Our target was A9A59_0816, a bacterial protein of the UPF0311 family. The site was a set of strands and the loops around them, offering both hydrophobic side chains and exposed backbone.

The target sequence: MPLESLPVEFLFTMTANVSAPTMIQGGPQGSRLIVSVPAGTFEGPKLRGTVVPHSGGDWVTLRPDGSMKLDVRLTLQTDDGAHILVTYTGIGARAADGSTKVYSTPLFETGAEKYAWLNTVQAVGIGSTGPNGVTYEVYALRA

The starting minibinder, 69 residues long: GLTPEERKQLLRAAANFYAAGGPLGQREGESNDDRYRRLVEIAAGSARIKLSDDELADVTRAFKEEMEQ

A model of the two together, with the target as the first chain:
Amino acid sequence: MPLESLPVEFLFTMTANVSAPTMIQGGPQGSRLIVSVPAGTFEGPKLRGTVVPHSGGDWVTLRPDGSMKLDVRLTLQTDDGAHILVTYTGIGARAADGSTKVYSTPLFETGAEKYAWLNTVQAVGIGSTGPNGVTYEVYALRA
Amino acid sequence: GLTPEERKQLLRAAANFYAAGGPLGQREGESNDDRYRRLVEIAAGSARIKLSDDELADVTRAFKEEMEQ
């Protein structure tokens, strides 16, 4: 029997700034929008800290139907000094209410023992854009 | 030439990119007309459709009319 809903645990909220975009237009993969992530913060019950500057970006495919496919890498630094690589793909699309909704599937990589439990987590991110950048709510799948 | 289906596809994609904002938003010093044309060019690039100057002007005019209704 399929579950009626997926059990999740909230991990953290991340707010990130993005650079002015660079464009590749009309290439073999169509239009691509590229941004870097110069700054950001994250906060959650089990970890908090900052985005490591110059550690990542988003290589977005702008698709013919007006949707967006995200392709992101970035590095987090926890307040106690650990580094966590975050990678994800995602989909941005116009919702029925006219807003743009973003969904992603973060994965984590760290050698820090305190945070090594992240290495076996499949996460889901729900994001929104604002005037200063992007905000993600990130949840771990638990089943 | 540009088919009616392709034209509709470009207008829909441009409208979705317009609504997304953020990095697709208006650039410093960019007029509304220049932004409309840029988003149509992005939509054409995304679909890998080459537009003549006349086709670009026509689709951009239609897009402007939609956005300014």

Every structure and binding change here was computed by a structure prediction model, and none was measured.

At the start, F17 and A20 in the binder's first helix rested on target L62 and M68, respectively. In the following loop, binder P23 and L24 covered target L33 and its surroundings, while I42 in the second helix met target M23. Each variant was compared with its parent, the best design up to that point.

## Variant 1: A20L/G21L

When introduced into this binder, A20L/G21L had essentially no effect on predicted binding. At the end of the first helix, L20 reached beyond target M68 to G92, A93 and T100, and binder L21 found target L33 and M68. But binder P23 lost much of its packing, which may have offset those gains. The starting design remained the parent.

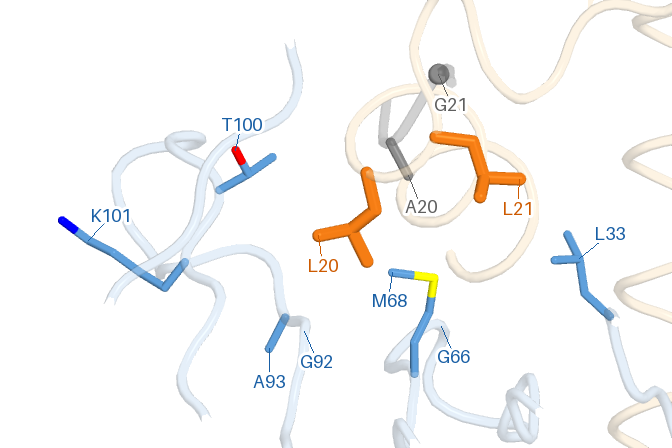
A20L/G21L, with old side chains in gray, new ones in orange, and target residues including L33, M68 and T100 in blue. Each close-up shows one of several predicted models, with close polar atoms joined by dashes; the text counts only contacts that most of the models share.

## Variant 2: P23V/G29D

The P23V/G29D mutant was expected to bind less avidly than the parent. In the binder's loop, V23 kept target V18, L33 and V35 but lost target P21, and position 29 made no steady contact before or after. Proline's rigidity may have mattered, though the two substitutions were not separated.

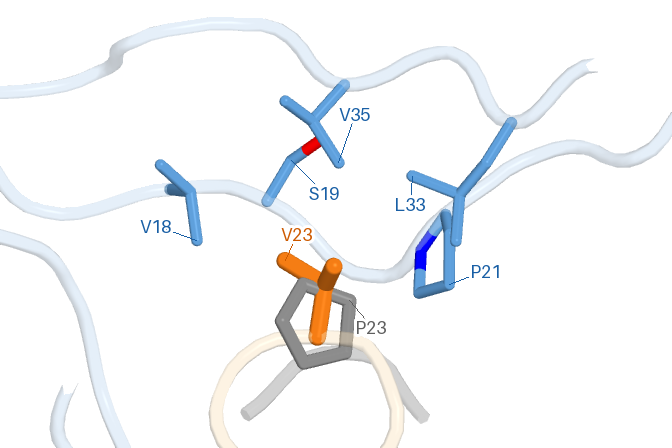
P23V beside target V18, P21, L33 and V35.

## Variant 3: I42A

When I42A was introduced into the parent, modelled binding declined. This second-helix position kept its backbone hydrogen bond to target S31 but no longer reached target M23. Losing that hydrophobic contact was the likely cost.

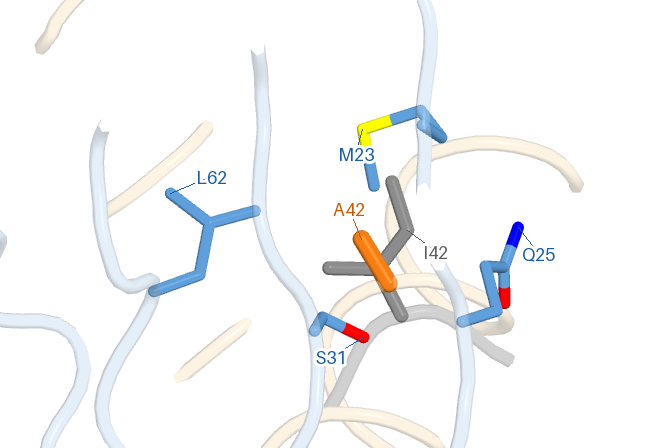
I42A with target M23, Q25, S31 and L62.

## Variant 4: F17Y/R38L/I42A

The predicted effect of F17Y/R38L/I42A on binding was positive, and this variant became the parent. Y17 kept the ring against target L62 and G66 and added a hydrogen bond to the backbone of target R63, something a tyrosine hydroxyl is well suited to do. In the second helix, where R38 had lacked a steady partner, L38 and A42 both gained backbone hydrogen bonds to target Q25.

So a substitution that hurt alone was carried forward in company. Perhaps the second helix settled differently, but we could not assign the gain to any one change.

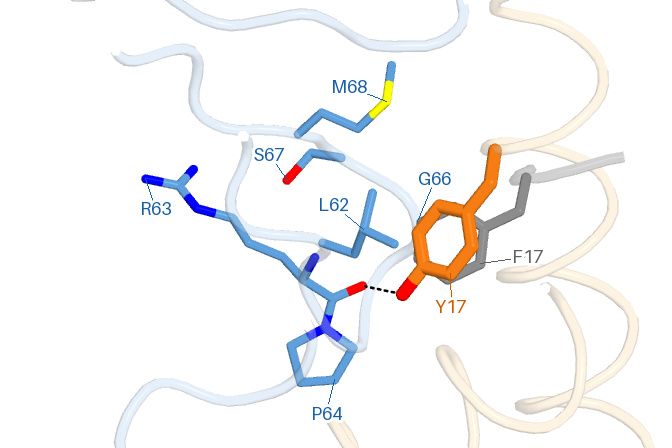
F17Y with target L62, R63, G66 and M68.

## Variant 5: A20F/P23V/A42M

In this binder, A20F/P23V/A42M severely impaired predicted binding. The binder shifted on the target, with F20 leaving target M68 and reaching V102, G127, S128 and V134. M42 lost alanine's backbone hydrogen bonds to target Q25 and S31, and V23 only grazed target V18. Added bulk on both helices may have unseated the binder.

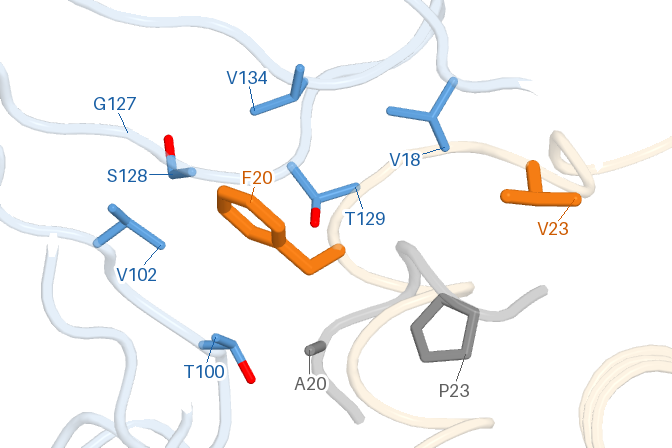
A20F/P23V near target V18, T100, V102 and V134.

## Variant 6: R48L

The R48L mutant was predicted to bind less avidly than the parent. From the loop after the second helix, R48 had hydrogen-bonded to the backbone of target G26, G27 and P28. Leucine, with no side-chain donors, merely brushed that target loop and was probably a poor match for its polar backbone.

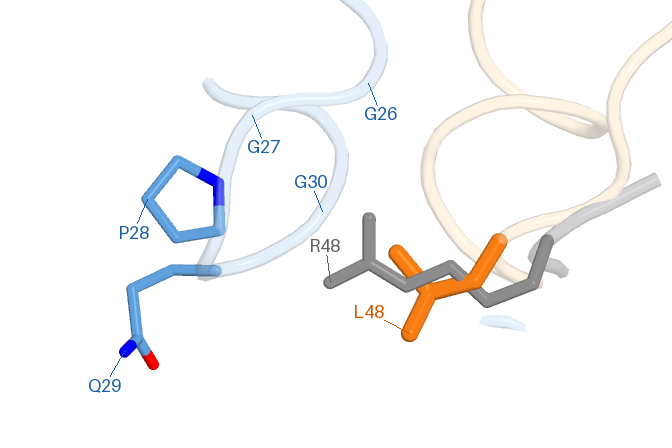
R48L beside the target loop from G26 to G30.

## Variant 7: A20L/G22P

When A20L/G22P went into the parent, computed binding improved, and both substitutions were carried forward. L20 gave up alanine's backbone hydrogen bonds to target T100 and T129 but extended its packing to target G92 and A93. Binder P22 lay against target V18, where glycine had made no lasting contact. Proline may also have stiffened the loop, although neither substitution was tested alone.

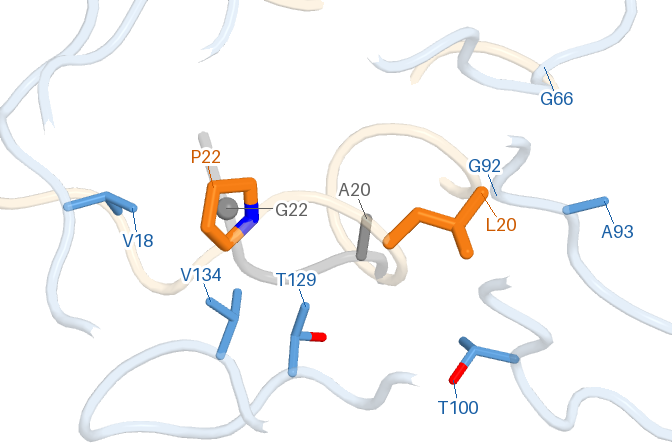
A20L/G22P with target V18, G92, A93 and T100.

## Variant 8: G21L

The modelled effect of G21L on binding was positive, giving us a new parent. Glycine had hardly reached the target, whereas leucine nestled against target L33 and M68, plausibly filling a hydrophobic gap. Binder R27 also gained a hydrogen bond to target T22.

Remember that leucines at 20 and 21 had brought no gain in the starting design. Their value apparently depended on the surrounding sequence, perhaps on the neighbouring P22.

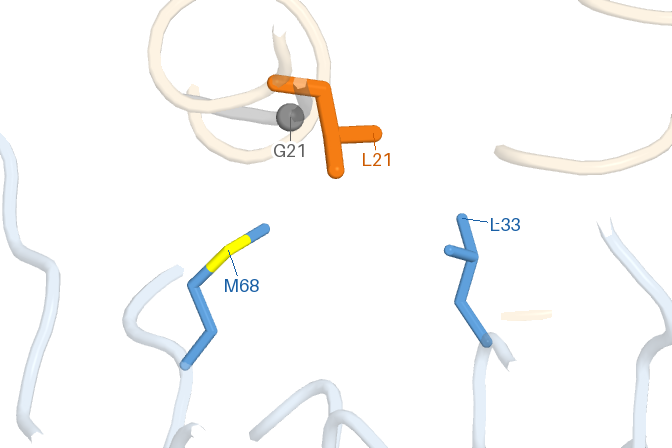
G21L with target L33 and M68.

## Variant 9: G25L

When introduced into this binder, G25L impaired predicted binding. The loop glycine had formed backbone-to-backbone hydrogen bonds with target V18 and S19, and leucine traded them for packing against S19. Glycine's conformational freedom probably allowed that close approach of the two chains.

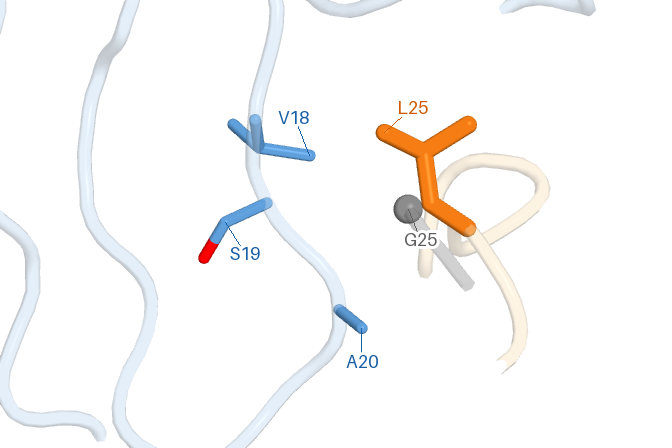
G25L beside target V18, S19 and A20.

## Variant 10: Q26K/R48Q

The Q26K/R48Q mutant was expected to bind much as the parent did, and it was not kept. Binder loop position 26 only skimmed target A20 either way. Q48 lost arginine's hydrogen bonds to target G26, G27 and P28, so those bonds were evidently dispensable here. The contacts did not explain why this loss was tolerated when R48L was not.

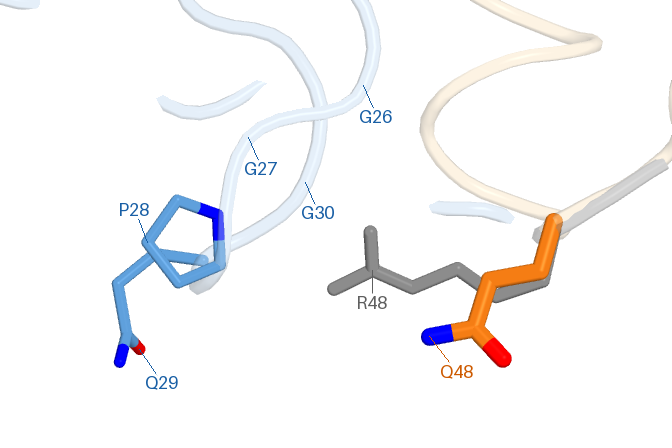
R48Q near target G26, G27 and P28.

## Variant 11: A42V

When A42V was introduced into the parent, predicted binding fell sharply. Valine gained packing against target M23 and L62 but lost the backbone hydrogen bond to target Q25. Farther away, binder G25 lost its bond to target S19. Isoleucine had been preferred over alanine in the starting design, so the likely lesson was that the remodelled interface no longer accommodated a branched side chain here.

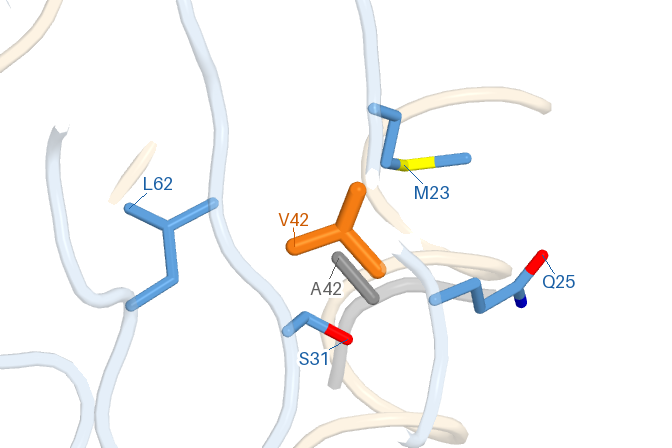
A42V with target M23, Q25, S31 and L62.

## Variant 12: A13I/Y17R/L21F

The computed effect of A13I/Y17R/L21F on binding was strongly negative. The binder could not be placed reliably, leaving no new contacts to interpret. In the parent, A13 had been peripheral, while Y17 and L21 together covered target L33, L62 and M68. A charge on that hydrophobic patch was one plausible cause, and crowding by F21 another.

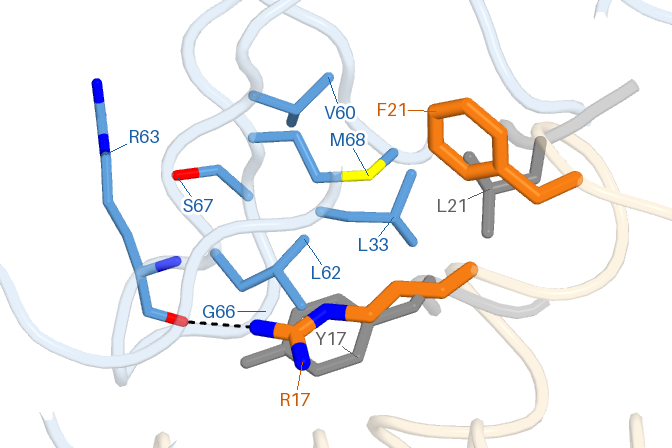
Y17R/L21F with target L33, L62, R63 and M68.

## Variant 13: Q9M

Placed in this binder, Q9M left predicted binding about the same, and the parent stayed. Q9, early in the first helix, had scarcely touched target P64, and methionine found no steady partner for its hydrophobic side chain.

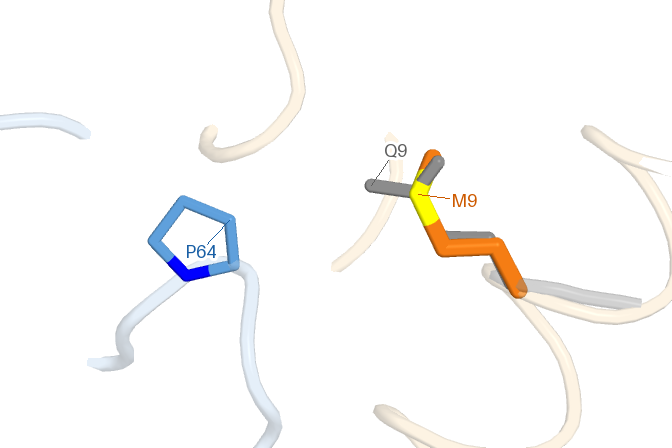
Q9M near target P64.

## Variant 14: Y17F/L20A/P22G

The Y17F/L20A/P22G mutant was predicted to bind far less avidly than the parent. With these starting residues restored, F17 lost the hydrogen bond to target R63, binder A20 fell short of target G92 and A93, and G22 let go of the target. Binder G25 also lost its backbone pairing, suggesting that some of these residues had helped position the rest of the loop.

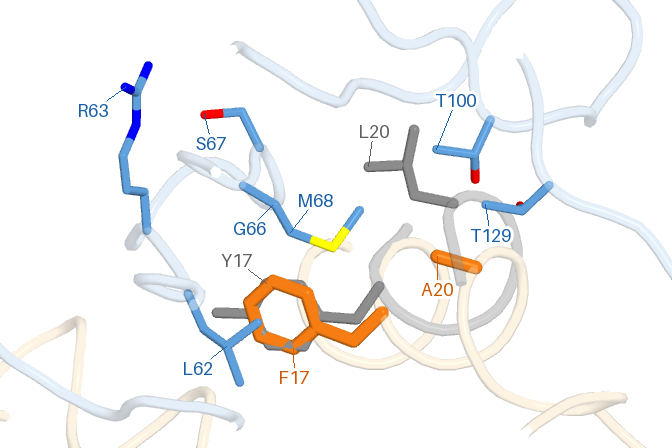
Y17F/L20A with target L62, R63, M68 and T100.

## Variant 15: E41N

When E41N entered the parent, modelled binding held steady, and the substitution was not retained. Glutamate had sat at the margin of the interface, whereas N41 packed against target Q25 and made a backbone hydrogen bond to it. Its helix neighbours L38 and A42 lost their own bonds to that residue, so the exchange may simply have balanced out.

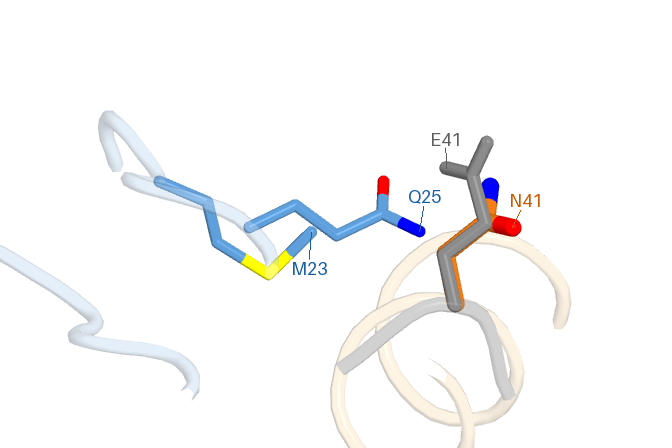
E41N beside target M23 and Q25.

## Variant 16: A15R/Y17K/G25Q

The predicted effect of A15R/Y17K/G25Q on binding was strongly negative, and no trustworthy arrangement of the complex emerged. A15 had only brushed target R94, but the other substitutions removed the ring lying on target L62 and the glycine paired with target V18 and S19. Either loss could have contributed.

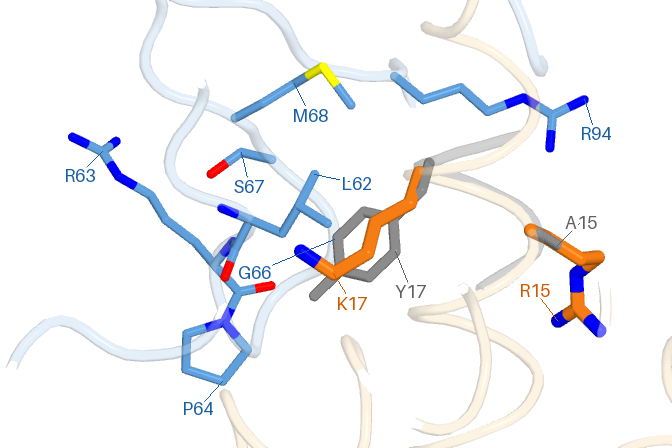
A15R/Y17K laid onto the parent's pose, with target L62, R63, M68 and R94.

## The overall best design

The best design was variant 8, carrying F17Y/A20L/G21L/G22P/R38L/I42A. It was predicted to bind far better than the start, with a confidently modelled interface.

Its sequence: GLTPEERKQLLRAAANYYALLPPLGQREGESNDDRYRLLVEAAAGSARIKLSDDELADVTRAFKEEMEQ

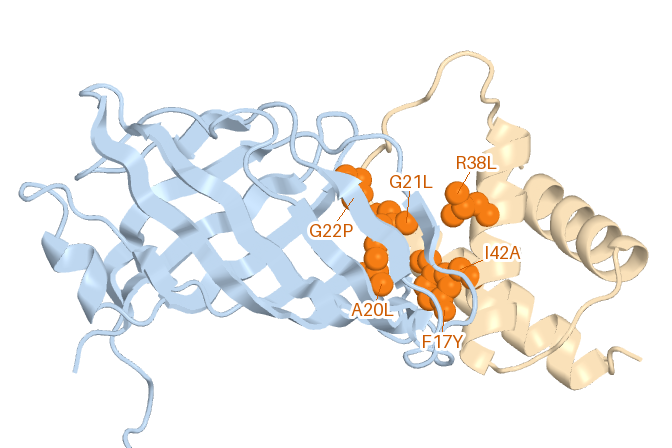
The whole final complex, with the target in pale blue, the binder in pale orange, and side chains that differ from the start as orange spheres.

So what did this target want from a binder? The predictions favored a hydrophobic centre: tyrosine at binder position 17, covering target L62 and bonding to the backbone of target R63, with leucines at 20 and 21 around target M68. In the binder's loop, they favored proline at 22 against target V18 and glycine at 25 for backbone pairing. On the second helix, they favored L38 together with a small alanine at 42, both making backbone hydrogen bonds to target Q25. Binder position 48 seemed best left polar, while 9 and 41 tolerated the changes tried.

The predictions argued against leucine at binder position 25 or 48, and against enlarging 42 once the rest of this interface was in place. A positive charge at 17 and phenylalanine at 20 or 21 also looked risky, though we saw those only alongside other substitutions.